Minibinder replacements against a Streptomycetaceae B12-binding domain-containing protein

The target was a B12-binding domain-containing protein from Streptomycetaceae.

Target sequence: MRPIQSRAKRILLSTVSSDSHTWNLVFLQLLLEERGYEVVNLGPCVPDAELVEQVRVQRPDAVVISSVNGHGHIDGRRLIRTLRADGDPALAAVPVMIGGKLGIQGAAQSHLADELVAEGFDAVFTDGADPAEFGTALQRMTGQRPRIAGVAA

Starting binder: SNMTEAEKERELARLHREEDRQLAELLARTHAKLAAPGVSEEGQHEIKREARKGVLRIAEEYDRKAAAVRAS

Here is the predicted structure of the unmutated complex.
Amino acid sequence: MRPIQSRAKRILLSTVSSDSHTWNLVFLQLLLEERGYEVVNLGPCVPDAELVEQVRVQRPDAVVISSVNGHGHIDGRRLIRTLRADGDPALAAVPVMIGGKLGIQGAAQSHLADELVAEGFDAVFTDGADPAEFGTALQRMTGQRPRIAGVAA
Amino acid sequence: SNMTEAEKERELARLHREEDRQLAELLARTHAKLAAPGVSEEGQHEIKREARKGVLRIAEEYDRKAAAVRAS
């Protein structure tokens, strides 16, 4: 008899509308699945309106946005404004994280990250961020209990 | 060789599609391995770790080839 487990938290994984990269999404999907999340991967070049609709339909426990084309700040700011301005309370409250290459300059990344938090992102990670911090922030946002390697009772 | 800008755009698009195919195949193969009966929890971690290394290798190979096209 297996021990009782809580339902896996659902992550909506997406990129911004201008970014056609897919390797970062595949990398994150594998990472998130290893940590016990259920992942809905929207793929590249996701329009803001489609992301909003998928949050409404999927009711995810969190949204993770990844962008590596350097437009993460510009497109992310537009996206979060659209999401938080929707009249649906779920869209106003859903935790949203963004990570990757937010702009062109490395030193400017912390400034761009601060602006994105002020616009309504719950966590922002640059492409140099520690993966452990990403995992900790996501656990906090979703309430996912840490997966314990080893013998189950 | 000396490629026109249009030739570079076409070759970069081809390389990107190949990268996407390799990533899709890697993901599908990884999920199939994870779905196999009898995979231990330790085995699952190893499969996922190796898959993430594969993703980075595919991305790095694309970057190298794309840089060569841009320089041509």

All structures came from models, and the effects on binding were predicted from them rather than measured.

The first mutant changed K to E at position 48, in the binder's second helix. K48 had hydrogen-bonded to the backbone of target E33 and rested against E34. The mutant ranked far worse than the starting design and had no reliable pose. Placing a carboxylate beside these glutamates probably caused repulsion.

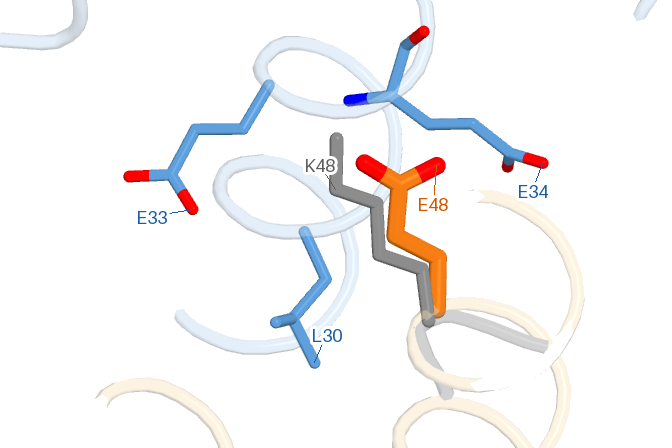
K to E at position 48, overlaid on the earlier pose near target L30, E33 and E34, with the old side chain gray, the new one orange and target residues blue. The close-ups each come from a single predicted structure, whose polar contacts are dashed; the text goes by what most predictions agree on, which may be fewer bonds.

In the first helix, H31 hydrogen-bonded to target E33 and lay against it. Replacing H with K at position 31 made predicted binding far weaker, and the model could not place the binder confidently. Although lysine complements glutamate in charge, it may have lacked the ring's fit.

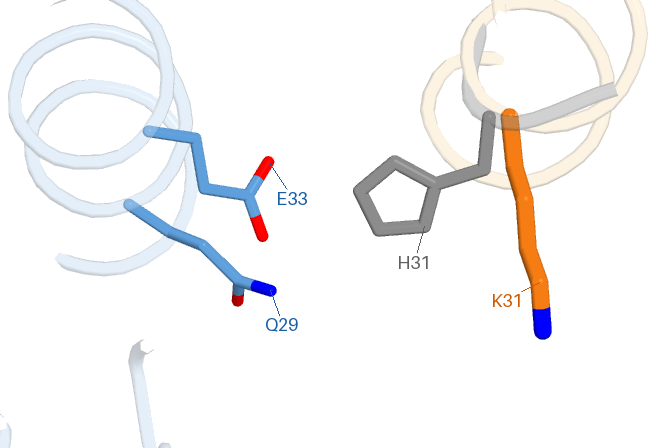
H to K at position 31, overlaid on the earlier pose near target Q29 and E33.

The next mutant combined A to G at position 51 with A to K at position 59, both in the second helix. These alanines had touched target L30 and W23, respectively. The pair came out ahead in the prediction and became the template, the design on which further replacements were made. G51 only grazed L30, while K59 lay against W23. Lysine's long chain may have covered the indole better, though the effects could not be separated.

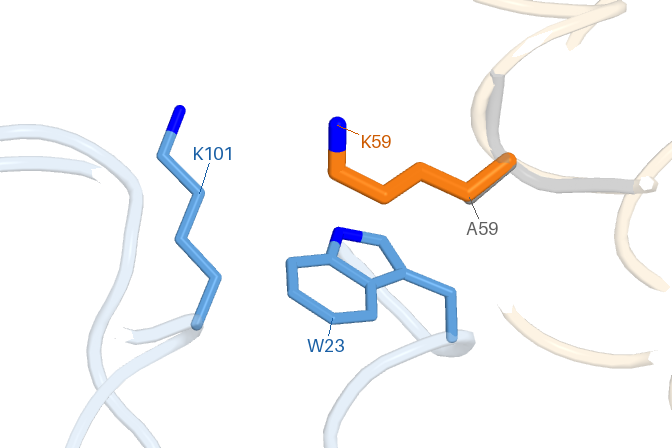
A to K at position 59, with target W23 and K101.

L to I at position 23 altered a first-helix residue that sat against target T22 and W23. This mutant ranked better and took over as the template. I23 kept W23 and traded T22 for V26, suggesting that its branched shape suited the hydrophobic surface. Elsewhere, binder H16 gained a further hydrogen bond to target S20, and binder H31 stopped packing against E33.

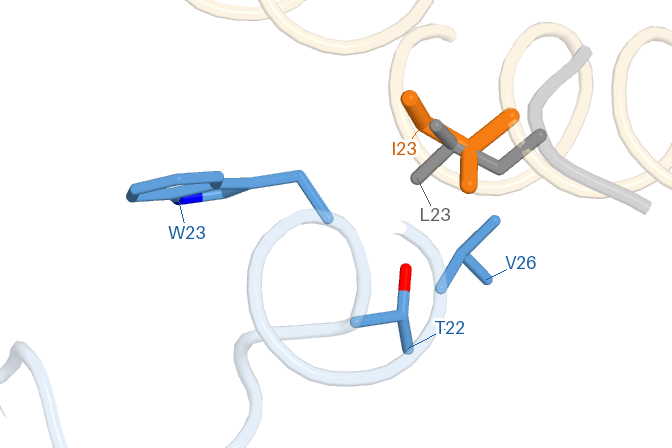
L to I at position 23, with target T22, W23 and V26.

D to Q at position 20 was paired with R to Y at position 52. Binder D20 had touched and hydrogen-bonded to target T22, while R52 lay across F27, L30 and L31 and formed a salt bridge with E34. Predicted affinity was far lower, with no dependable pose. A disturbed hydrogen bond or a poorly fitting ring could each have been responsible.

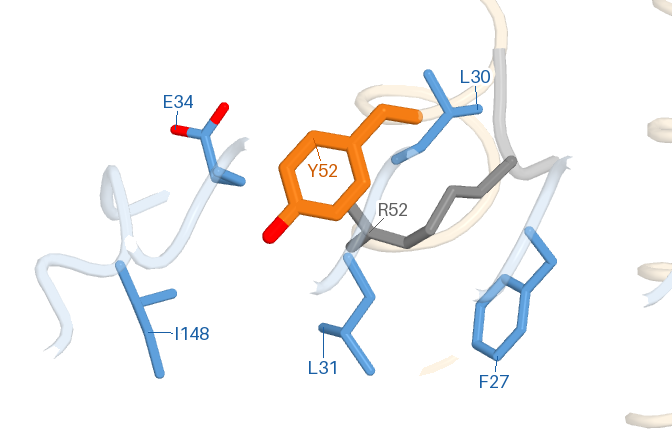
R to Y at position 52, with target F27, L30, L31, E34 and I148.

Another mutant carried E to S at position 41 and K to S at position 59. Binder E41 had no stable target contact, and K59 rested on target W23. It scored far below the template. S41 made no stable contact either, and S59 still reached W23. Serine may have covered less of the ring, but neither replacement was isolated.

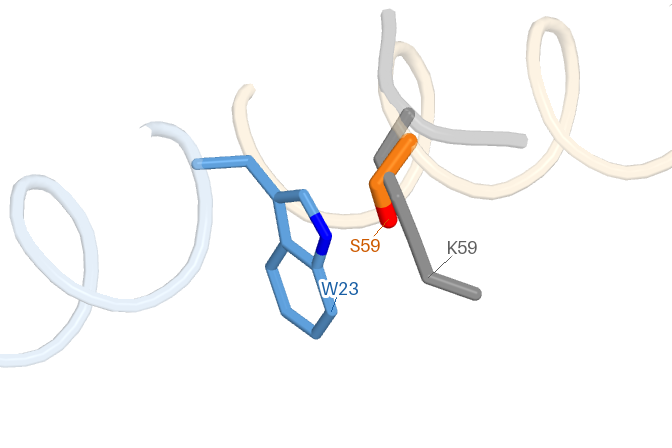
K to S at position 59, with target W23.

Binder V55, in the second helix, nestled against target W23, V26 and F27. With V to W at position 55, the design fell far behind in the prediction. No convincing pose emerged, probably because the indole was too large for a space that held valine.

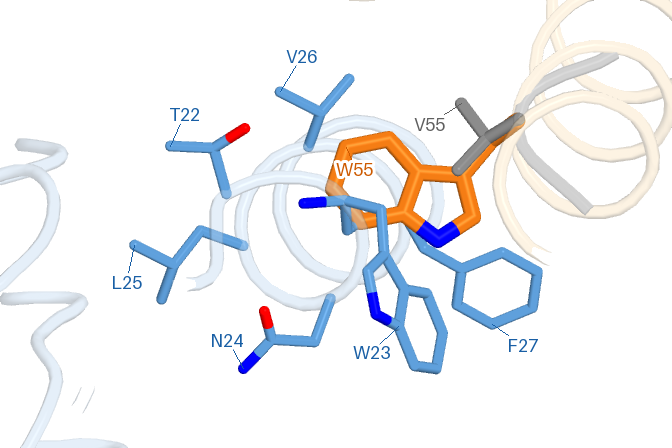
V to W at position 55, overlaid on the earlier pose near target W23, V26 and F27.

K to W at position 59 put an aromatic ring where lysine had met target W23. Predicted binding was weaker than the template's. W59 still touched W23, so the contacts offered no clear explanation, though a rigid ring may have adapted less well than a flexible chain.

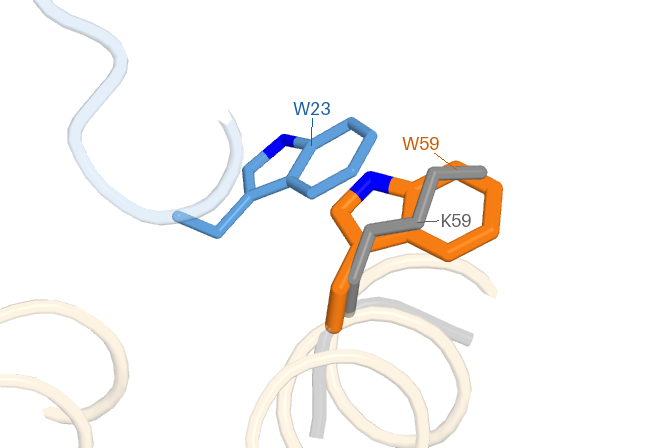
K to W at position 59, with target W23.

The same lysine over target W23 was then changed from K to T at position 59. This mutant ranked far worse. T59 touched W23 and even hydrogen-bonded to it, but binder V55 lost contact with F27. The short side chain may have shifted the helix at the expense of nearby packing.

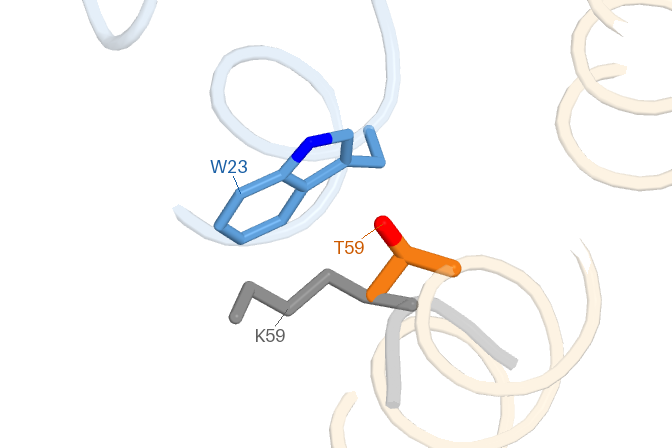
K to T at position 59, with target W23.

R to W at position 52 removed the arginine that spanned target F27, L30 and L31 and paired with E34. The mutant scored far below the template, and its placement was uncertain. A broad, rigid ring probably could not fit where the slender chain had run.

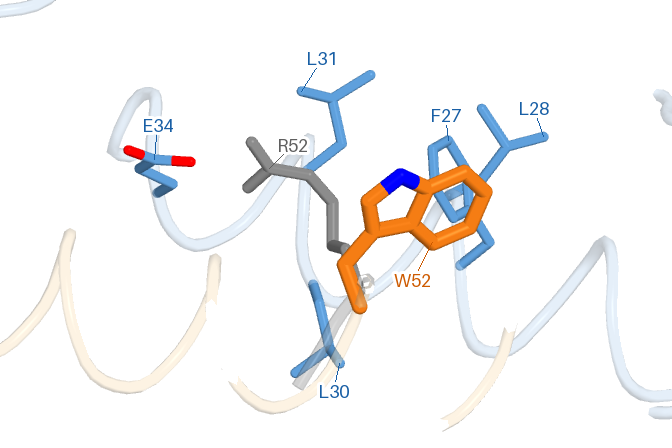
R to W at position 52, overlaid on the earlier pose near target F27, L30, L31 and E34.

Binder I23, which contacted target W23 and V26, was changed next, from I to M at position 23. Predicted affinity was lower. M23 retained only W23. Like the original leucine it missed V26, supporting the idea that this contact accounted for isoleucine's advantage.

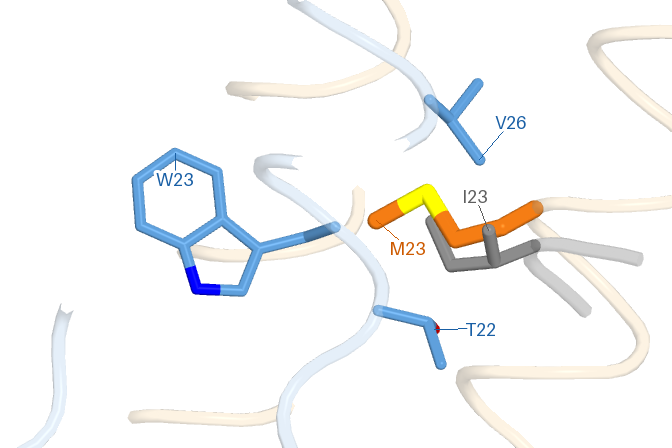
I to M at position 23, with target T22, W23 and V26.

E to Y at position 41 came together with V to E at position 55. Binder E41 had no lasting contact with the target, whereas V55 sat among W23, V26 and F27. The mutant ranked far worse and yielded no trustworthy pose. Burying a charge in that hydrophobic patch was the likelier cause, although the tyrosine could have contributed.

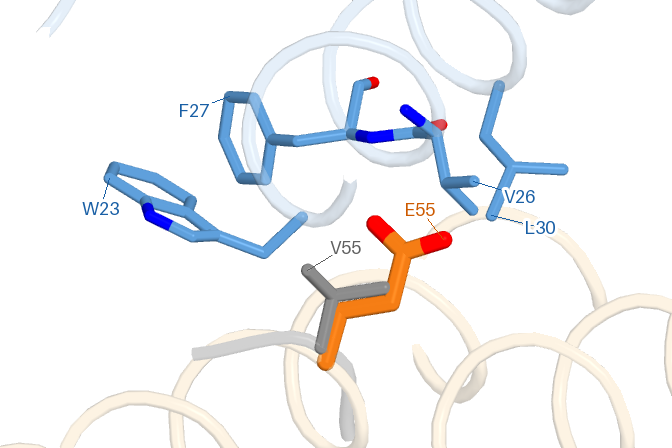
V to E at position 55, overlaid on the earlier pose near target W23, V26, F27 and L30.

E to D at position 41 was combined with H to W at position 45. Of the old residues, only H45 steadily engaged the target, touching E34 and hydrogen-bonding to it. Predicted binding was far weaker. W45 kept both interactions and D41 still had no steady partner, so the contacts did not account for the drop.

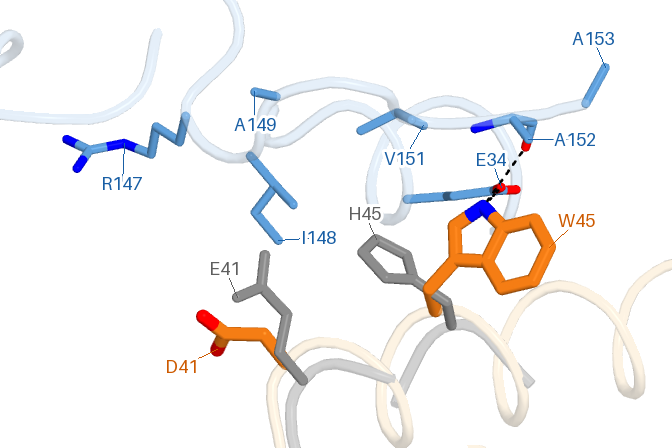
H to W at position 45 and E to D at position 41, with target residues including E34, R147 and I148.

K to E at position 48 was tried again on the current template, where the lysine lay against target E33 and E34 and hydrogen-bonded to the E33 backbone. The mutant came out far behind in the prediction. Once more the pose was unresolved, consistent with repulsion between acidic side chains.

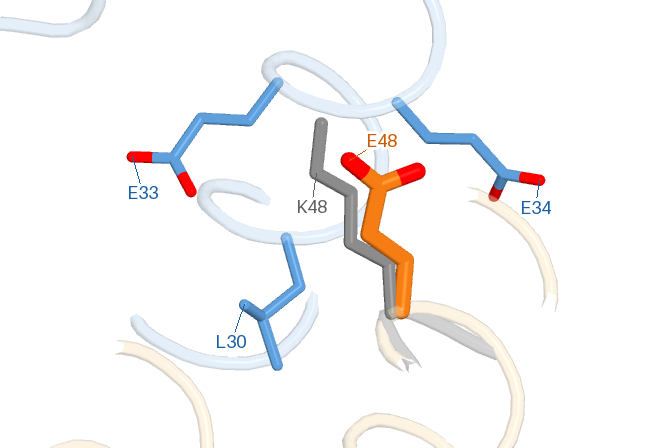
K to E at position 48, overlaid on the earlier pose near target L30, E33 and E34.

In the first helix, H16 leaned on target loop residue S20 and hydrogen-bonded to its backbone and side chain. The replacement of H with E at position 16 scored far below the template. E16 kept a hydrogen bond to S20 but lost the backbone bond and the packing. Unlike histidine, a charged glutamate cannot donate to a backbone carbonyl, which may have mattered.

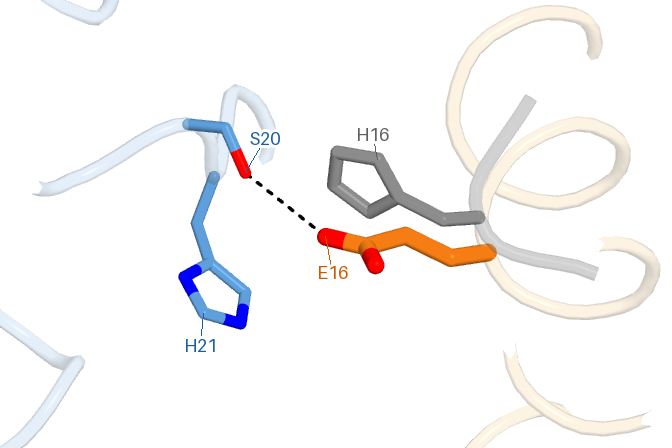
H to E at position 16, with target S20 and H21.

K to Y at position 48 replaced the lysine that bonded to the target's E33 backbone and touched E33 and E34. Predicted affinity was far higher, and this mutant became the template. Y48 gave up the hydrogen bond but lay across L30, E33 and E34. Its ring probably covered the leucine and the glutamate stems without adding negative charge. Binder L27 also gained contact with Q29 and H31 packed against E33 again, while H16 lost its side-chain bond to S20.

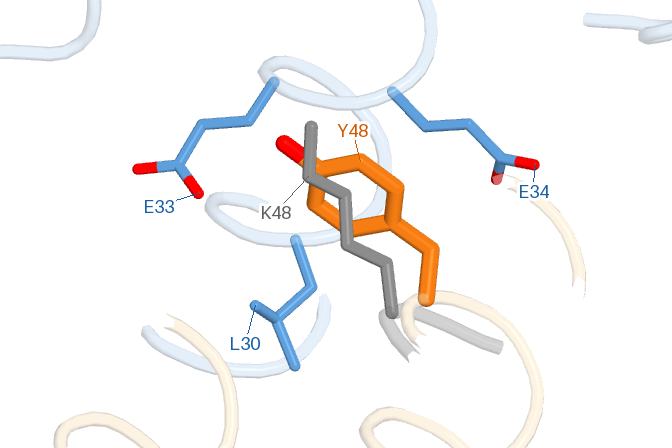
K to Y at position 48, with target L30, E33 and E34.

R to E at position 52 reversed the charge of the residue that contacted target F27, L30 and L31 and formed the salt bridge with E34. The mutant ranked about level with the template, which was retained. E52 kept F27 and L31, lost L30 and sat near the like-charged E34, while binder E41 gained contact with target I148. The salt bridge thus seemed dispensable here, and a slim, flexible shape may have mattered more than charge.

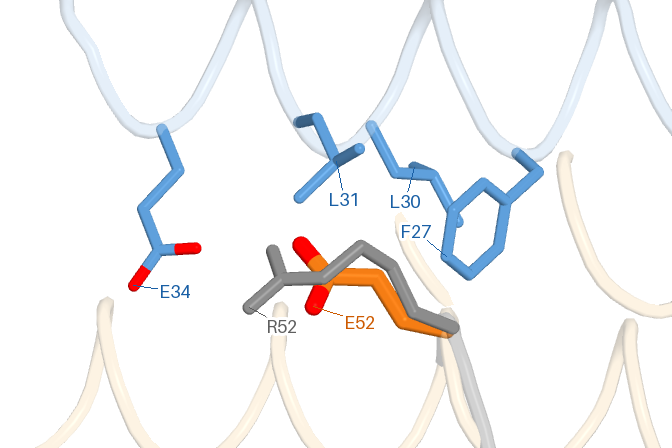
R to E at position 52, with target F27, L30, L31 and E34.

The best design carried L to I at position 23, K to Y at position 48, A to G at position 51 and A to K at position 59. It ranked far better than the start and had a confidently predicted interface.

Final binder: SNMTEAEKERELARLHREEDRQIAELLARTHAKLAAPGVSEEGQHEIYREGRKGVLRIKEEYDRKAAAVRAS

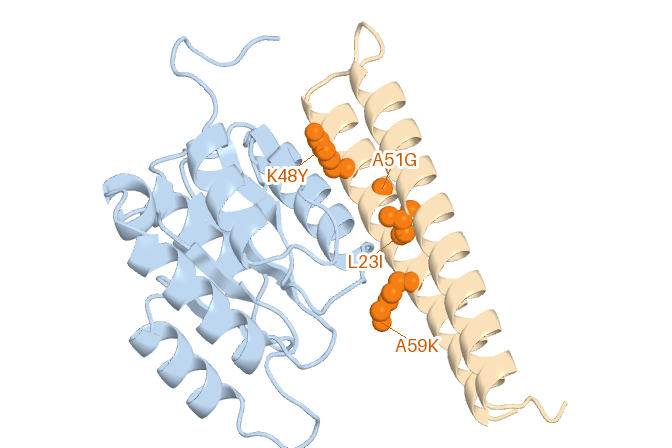
The final complex, with the target pale blue, the binder pale orange and side chains that differ from the start as orange spheres.

Overall, the predictions favored close-fitting hydrophobic cover for the target helix bearing W23, V26, F27 and L30. Binder I23, L27, V55 and L56 supplied it, with isoleucine preferred at 23 and compact valine at 55. Tyrosine at 48 extended that cover toward E33 and E34. Long, flexible side chains suited position 52, where arginine and glutamate both served, and position 59, where lysine lay on W23. At the edges, binder H16, D20, H31 and H45 hydrogen-bonded to target S20, T22, E33 and E34, respectively, and no mutant that replaced them was favored.

The predictions argued against glutamate at 16 or 48, lysine at 31, methionine at 23, tryptophan at 52, 55 or 59, and threonine at 59. Tryptophan at 45, tyrosine at 52, glutamate at 55 and serine at 59 also looked unfavorable, though each was seen only alongside another replacement.